# Substitutions in a nanobody designed against mannose-6-phosphate isomerase

The target was mannose-6-phosphate isomerase: MVILKTNLVDKIKEIDKPWSPVEIARVNDYVIRMALFDGEYHWHKHTNEDELFYVYKGSIVIQLKEQPDIILHEGEMAVVPRGIEHCPRALEPSYVLMFEPAVLKSKGD

The starting binder was a nanobody, numbered sequentially along its chain: QLQLVESGGGLVQAGGSMRLSCAASRNVGDYVLGWHRQAPGKQRELVAKIIIDLTRYADSVKGRFTISRDNTKNTVYLQMNSLKVEDTAVYYCAAFDNSLLEWYWGQGTQVTVSS

Here is the predicted structure of the unmutated complex.
């Protein structure tokens, strides 16, 4: 059994395009993924999974349809509950961690 | 503490145009700003919202209304074109503070569209 230590600055070097999450860590049946956010993603939802967004570097907006949009600056986090349609947009190129069940499909379901 | 003051409402003929203004008492650059409306006997509904430069509109006003902002004046605008009798309502300026997760509302301005 090996304890895996991860440095996020080093992990950034593995990211070569926006919206392409890489795995950072697993904790039980959950995963932490990191992606480069650049531009605007698409509207999507996760019917059965909550998703936590944490801004490691940069700033983003989580666009929502029936609620105020949420801006997240560096060091801030929010959970988008299951079933809530959302569309993330980067205010500047941003590195964002997502804490989520391992079965979550990043493009939505 | 944040004060929002609407102006520009009034009476207008169907097919006409009107611009609403909402002045904020302090910087609201990171807030979600918007216009909501409430017609007699109906619930308040979102008309348009803007955060930074991202805009969204209710389906009933798409293509006719435009939300915009001037950060140097702490002001948000609603340009209303091709007005219909159905647009008659009290229009409220709204701001959502993303840091405190709190709403702020103006007092409202009446828009009446006559046929």
């Amino acid at each position: 059994m090996v304890i895996l230590k991860t440095n996020l600055v080093d992990k950034i070097k593995e990211i070569d395009k926006p919206w392409s999450p890489v795995e950072i860590a697993r904790v039980n049946d959950y995963v932490i993924r990191m992606a480069l956010f650049d531009g605007e993603y698409h509207w999507h939802k996760h019917t059965n999974e909550d998703e936590l967004f944490y801004v490691y570097k940069g700033s983003i907006v989580i666009q929502l349809k029936e609620q105020p949009d949420i801006i997240l600056h560096e060091g801030e986090m929010a959970v988008v509950p299951r079933g809530i349609e959302h569309c993330p947009r980067a205010l500047e190129p941003s590195y964002v961690l997502m804490f989520e069940p391992a079965v979550l499909k990043s493009k939505g379901d | 503490q944040l004060q929002l003051v609407e102006s520009g409402g009034g009476l207008v003929q169907a097919g006409g145009s009107m611009r609403l203004s909402c002045a904020a008492s302090r910087n609201v650059g990171d807030y979600v700003l918007g216009w909501h409306r409430q017609a007699p006997g109906k619930q308040r509904e979102l008309v348009a919202k803007i955060i930074i430069d991202l805009t969204r509109y209710a389906d009933s006003v798409k293509g006719r209304f435009t939300i915009s902002r001037d950060n140097t004046k702490n002001t948000v605008y609603l340009q209303m074109n091709s007005l219909k009798v159905e647009d008659t309502a009290v229009y409220y300026c709204a701001a959502f503070d993303n840091s405190l997760l709190e709403w702020y509302w103006g007092q409202g301005t009446q828009v009446t569209v006559s046929s």

All structures and effects on binding described here were computed, and none was tested by experiment.

## 1. N98G

The substitution N98G, in CDR3 of the binder, ranked worse than the starting design, which served as the initial template. Asn98 had formed hydrogen bonds to the backbone of target Asp69 and Ile71 while resting against Ile70 and Ile71. Glycine has no side chain with which to do either, and it may also have loosened the loop. The mutant could not be placed reliably on the target and was set aside.

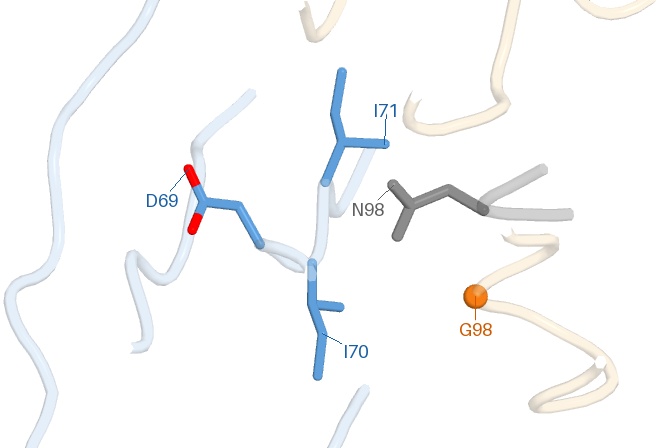
N98G beside target Asp69, Ile70 and Ile71, with the old residue in gray, the new one in orange and the target's residues in blue. Here and below, any dashes link polar atoms that lie close in one sampled model; some don't hold up in repeat predictions, and the text doesn't count them.

## 2. L54F

Predicted binding was weaker with L54F, in CDR2. In the template, binder Leu54 lay against Val61, Gln63 and Arg89, all on strands of the target. Phenylalanine preserved the hydrophobic character, but its larger, rigid ring may have fitted this surface poorly. The modelled complex was too uncertain to show where the ring went, and leucine was retained.

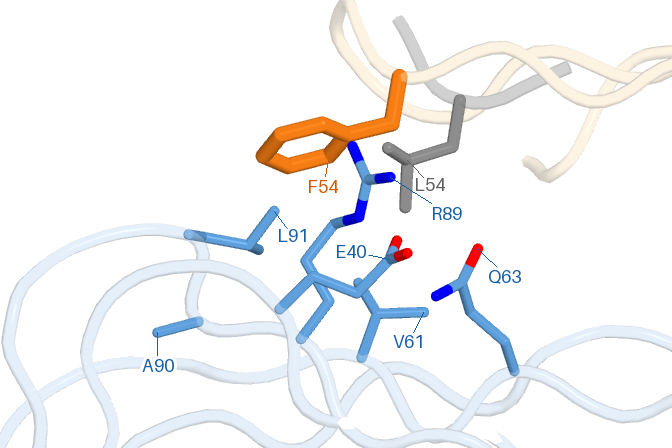
L54F and the surrounding target residues, including Val61, Gln63 and Arg89.

## 3. R56L

R56L, also in CDR2, was predicted to be deleterious. Binder Arg56 had leaned on target Trp43, a pairing that suits the long chain and flat guanidinium group of arginine. The shorter, branched leucine perhaps gave up that contact without supplying another, although no dependable binding geometry emerged to confirm this. The template was unchanged.

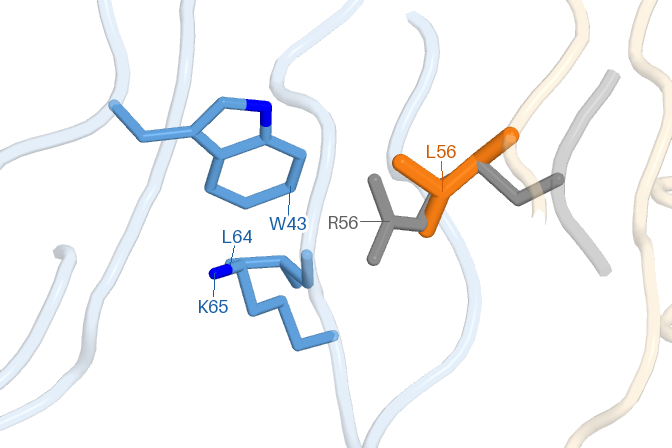
R56L with target Trp43, Leu64 and Lys65.

## 4. N98V

The CDR3 mutant N98V ranked below the template and was not kept. Valine might in principle pack against target Ile70 and Ile71, but its side chain cannot reproduce the hydrogen bonds that Asn98 made to the target backbone. The mutant's position on the target was poorly defined, and the result suggested that nonpolar bulk was no replacement for the amide.

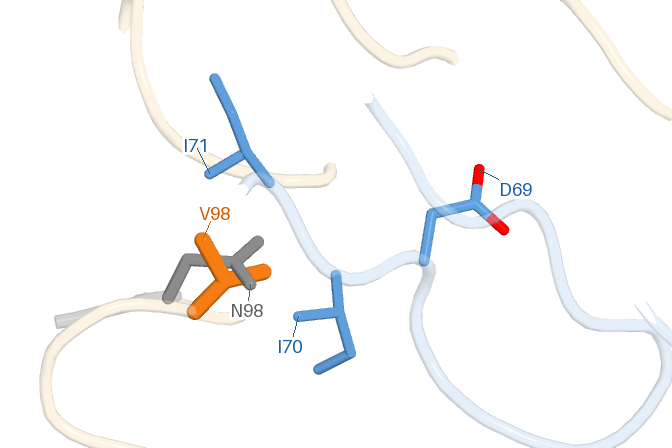
N98V laid onto the template's pose, beside target Asp69, Ile70 and Ile71.

## 5. N98Q

With N98Q, the modelled interface deteriorated. Glutamine carries the same amide as asparagine on a chain longer by one methylene group, yet it gave no trustworthy complex. The hydrogen bonds to the backbone of target Asp69 and Ile71 probably depended on reach as well as chemistry, which would account for the glycine, valine and glutamine results together. Asn98 stayed in the template.

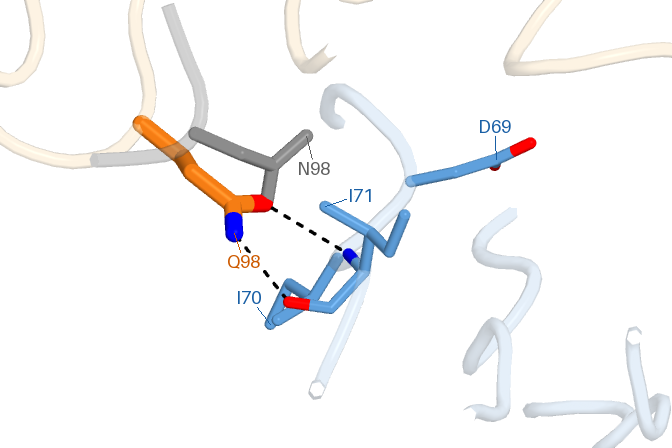
N98Q next to target Asp69, Ile70 and Ile71.

## 6. V32I

In CDR1, V32I weakened predicted binding. Binder Val32 had sat against Asp69 in a loop of the target, and isoleucine added a single carbon while keeping the branched shape. There may have been little room for it, but the mutant's placement was too doubtful to demonstrate crowding. Valine was kept.

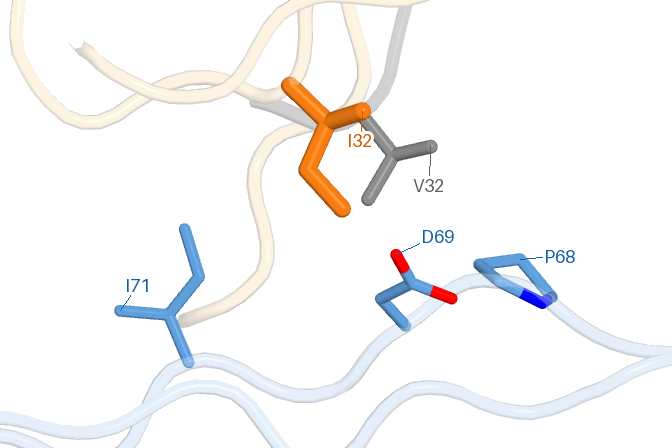
V32I near target Pro68, Asp69 and Ile71.

## 7. F96Y

F96Y, in CDR3, ranked worse than the template. The ring of binder Phe96 had packed against target Pro68, as aromatic rings often do with proline. Tyrosine adds a hydroxyl group, which is costly to bury without a hydrogen-bonding partner. That explanation remained conjectural because the mutant adopted no well-defined binding mode, and the substitution was dropped.

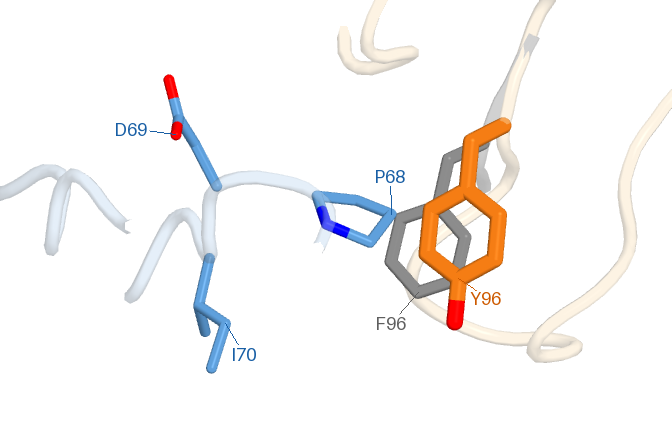
F96Y with target Pro68, Asp69 and Ile70.

## 8. W103Y

The CDR3 substitution W103Y was predicted to be roughly neutral. Binder Trp103 had rested on target Pro68, and Tyr103 did the same. The smaller ring apparently offered enough aromatic surface for this contact, so the indole was not specifically required. In the absence of a gain, the template kept tryptophan.

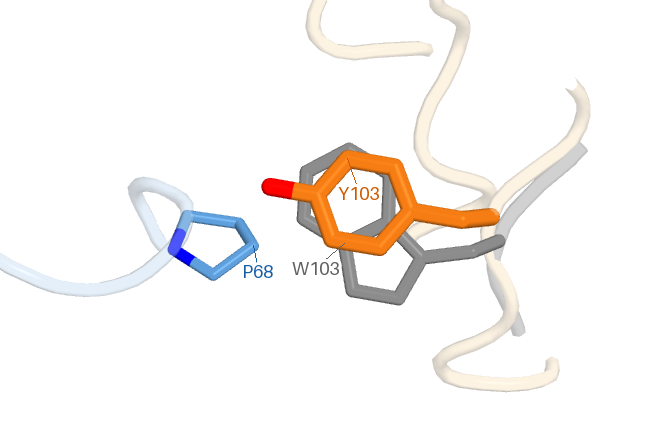
W103Y beside target Pro68.

## 9. I52F

Predicted binding was stronger with I52F, in CDR2. Binder Ile52 had only grazed target Leu91, whereas Phe52 packed against Val61, Ile71 and Leu91. The broad ring probably covered this hydrophobic patch more fully than isoleucine could. Its neighbor in the binder, Ile51, also changed partners, leaving target Val61 for Ile71. The I52F mutant became the template.

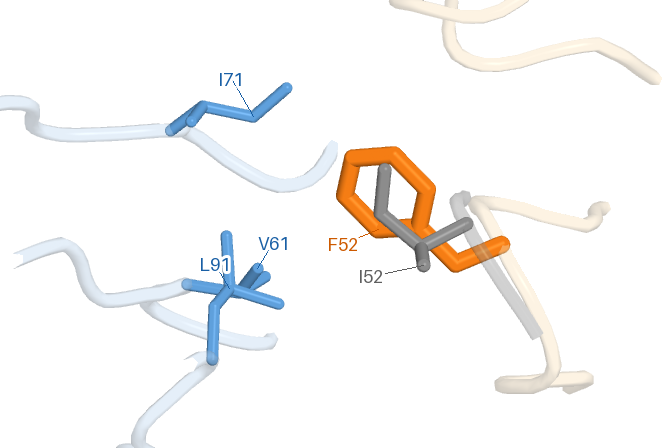
I52F among target Val61, Ile71 and Leu91.

## 10. I51Y

I51Y, at the adjacent CDR2 position, ranked far worse than the new template and was discarded. Ile51 had been in contact with target Asp69 and Ile71, the latter shared with binder Phe52. A second large ring may have overcrowded this part of the interface, though no credible pose was obtained from which to read the tyrosine's contacts.

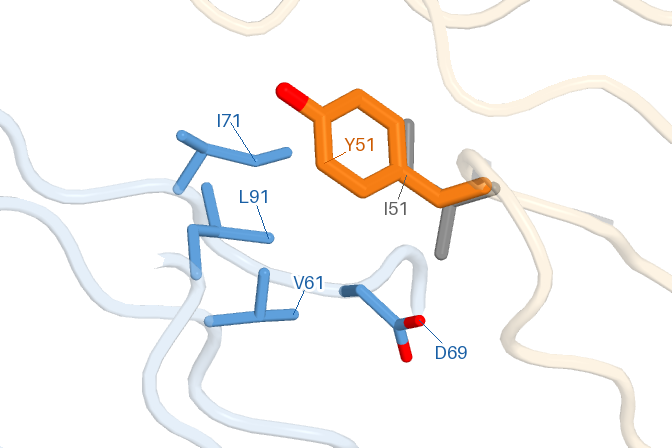
I51Y with target Val61, Asp69, Ile71 and Leu91.

## 11. F52G

The modelled interface deteriorated sharply with F52G. The substitution removed the CDR2 ring that had covered target Val61, Ile71 and Leu91, and the binder no longer settled convincingly on the target. Together with the isoleucine comparison, this suggested that position 52 needed a side chain large enough to span the patch. Phe52 was retained.

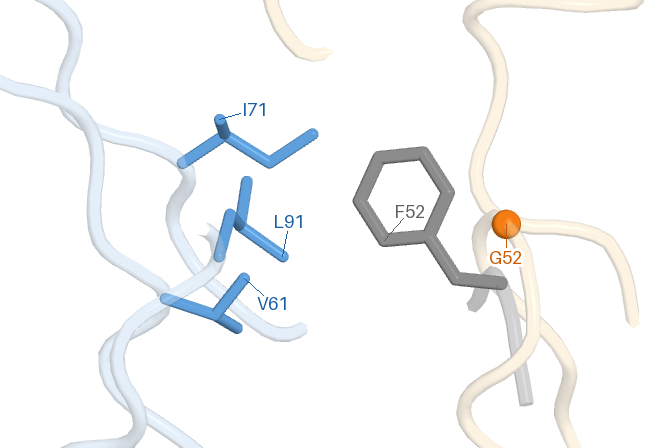
F52G beside target Val61, Ile71 and Leu91.

## 12. L54Q

L54Q, in CDR2, was predicted to be strongly deleterious. Binder Leu54 still lay against target Val61, Gln63 and Arg89 in this template. Although glutamine and arginine end in polar groups, their carbon chains can join a valine in forming a nonpolar surface, on which a new amide would probably be poorly accommodated. The mutant's own contacts could not be established, and it was not carried forward.

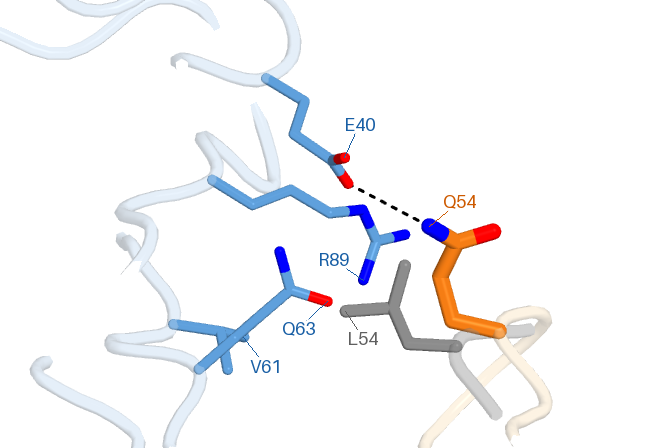
L54Q with target Glu40, Val61, Gln63 and Arg89.

## 13. L54T

For L54T, predicted binding was much weaker than for the template. Threonine is shorter and more polar than leucine and may have failed to reach across target Val61, Gln63 and Arg89; the complex itself was not reliably modelled. Since phenylalanine, glutamine and threonine all ranked below leucine, both shape and hydrophobicity appeared to matter here. Leu54 remained.

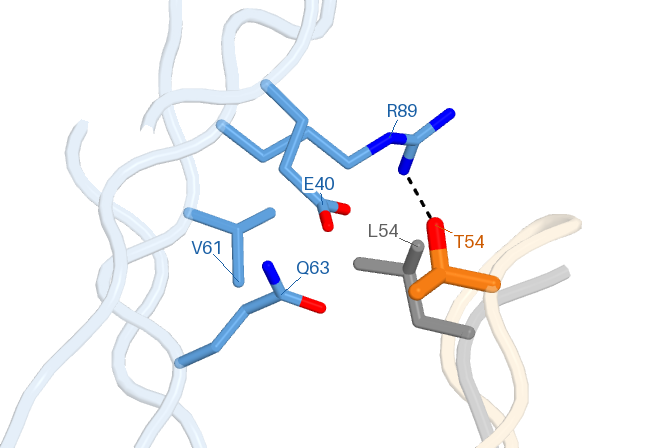
L54T near target Glu40, Val61, Gln63 and Arg89.

## 14. D53V

The CDR2 mutant D53V ranked far below the template. Binder Asp53 had formed a salt bridge with target Arg89, whereas Val53 made no persistent contact with the target. The neighboring binder residue, Leu54, also lost its packing against target Gln63. The charge pair thus seemed both to attract the target and to help position the loop, and aspartate was kept.

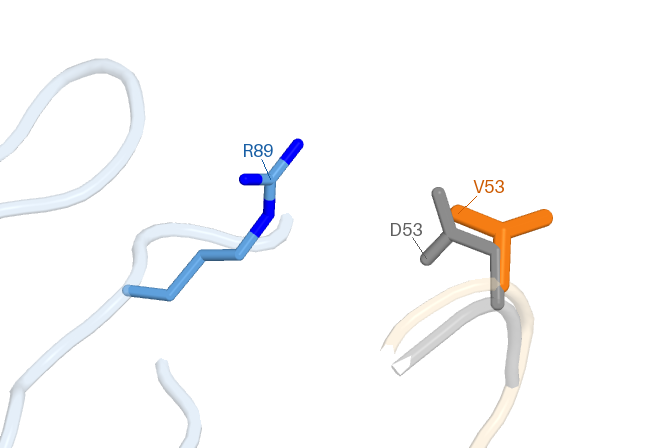
D53V beside target Arg89.

## 15. D30I

D30I, in CDR1, was predicted to weaken binding. Binder Asp30 had merely brushed target Ile71, and Ile30 found no consistent partner, so the contacts did not explain the result. An indirect effect on loop conformation, or the cost of exposing a hydrophobic side chain, was possible. The template was left as it was.

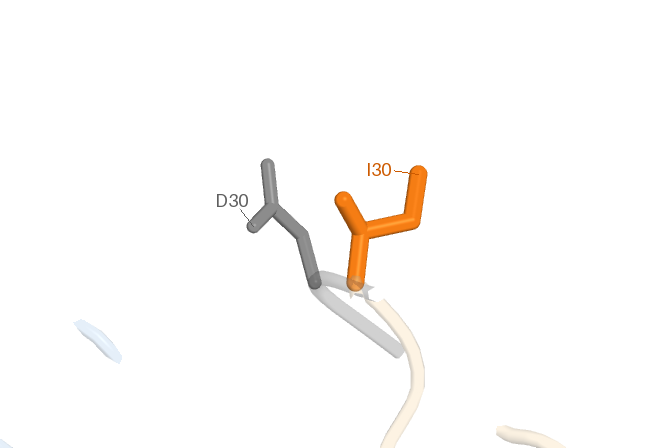
D30I in the binder, with no target residue close enough to be drawn.

## 16. R56Y

The modelled interface improved with R56Y, in CDR2. In the template, binder Arg56 packed against target Trp43 and Lys65, which put its positive charge near that of the lysine. Tyr56 gave up Trp43 but stayed against Lys65, probably relieving the repulsion. Removing the charge was unlikely to be the whole explanation, since R56L had ranked worse on the earlier template; the flat ring or its hydroxyl may have supplied what leucine lacked. The I52F/R56Y mutant became the template.

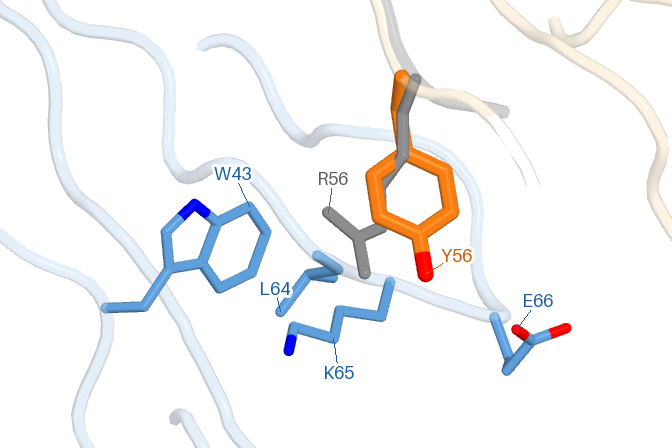
R56Y with target Trp43, Leu64, Lys65 and Glu66.

## 17. N98Q

Repeated on the I52F/R56Y template, N98Q ranked far worse. Binder Asn98 had maintained its hydrogen bonds to the backbone of target Asp69 and Ile71 and its packing against Ile70 and Ile71, whereas glutamine again left the binding mode unresolved. The changes in CDR2 had apparently not relaxed the preference for the shorter amide in CDR3, and asparagine was retained.

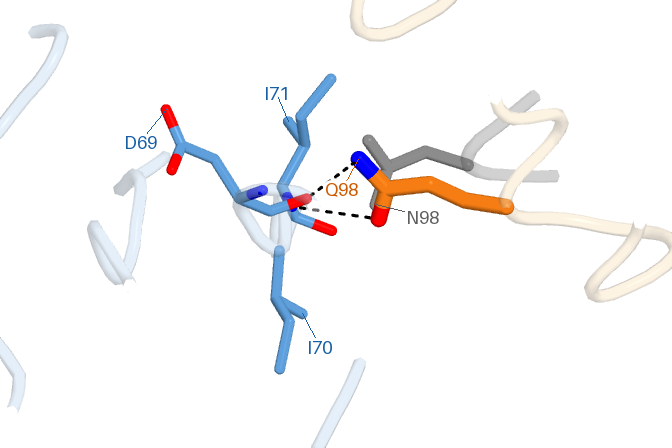
N98Q shown with target Asp69, Ile70 and Ile71.

## 18. I51V

I51V, in CDR2, was predicted to be beneficial. Binder Ile51 had touched target Asp69 and Ile71, while Val51 touched only Asp69, so the contacts alone did not account for the gain. The smaller side chain may have left binder Phe52 more room against Ile71, a reading consistent with the poor ranking of the bulky Tyr51. The substitution was adopted.

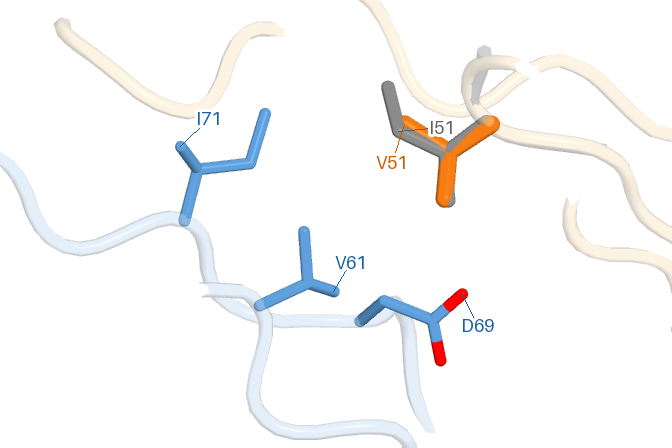
I51V near target Val61, Asp69 and Ile71.

## The resulting design and the target's preferences

The best-ranked design was I51V/I52F/R56Y: QLQLVESGGGLVQAGGSMRLSCAASRNVGDYVLGWHRQAPGKQRELVAKIVFDLTYYADSVKGRFTISRDNTKNTVYLQMNSLKVEDTAVYYCAAFDNSLLEWYWGQGTQVTVSS

It ranked far better than the starting design, from which it differed only in CDR2, although its interface was predicted with only moderate confidence. In this model, binder Tyr56 also formed a hydrogen bond to target Glu66, and binder Val32 contacted target Pro68 as well as Asp69.

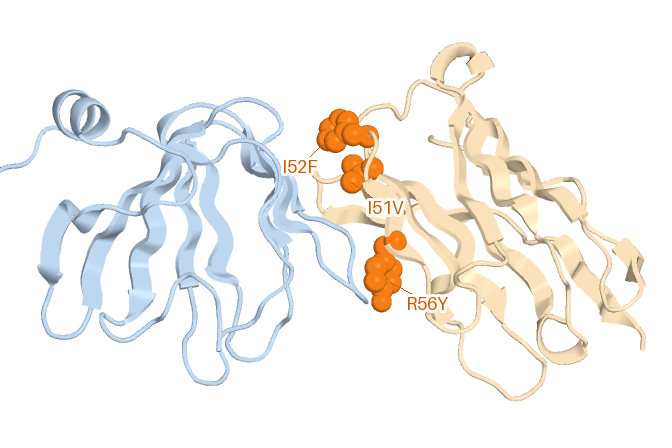
The whole final complex, with the target in pale blue, the binder in pale orange and the side chains changed by I51V/I52F/R56Y as orange spheres.

On the target's strands and the nearby Leu91, the predictions favored well-fitted hydrophobic side chains on either side of a charge pair. Binder position 52 did best with an aromatic ring across Val61, Ile71 and Leu91, position 53 with an aspartate facing Arg89, and position 54 with a leucine against Val61, Gln63 and Arg89.

Along the target segment from Leu64 to Ile71, they favored asparagine at binder position 98 for hydrogen bonding to the backbone, and tyrosine at 56 beside Lys65 and Glu66. Target Pro68 was met by aromatic rings, with phenylalanine preferred at 96 and either tryptophan or tyrosine accepted at 103. Binder Lys49 formed a salt bridge with target Asp69 and hydrogen bonds to the backbone of Leu64 and Gln67 in both the starting and final models, but no mutant tested its contribution.

The predictions disfavored side chains larger than valine at binder positions 32 and 51, loss of the ring at 52 or the charge at 53, polar or aromatic replacements at 54, leucine at 56 and isoleucine at 30. Even conservative enlargements, a methylene group at 98 or a hydroxyl at 96, were predicted to weaken binding.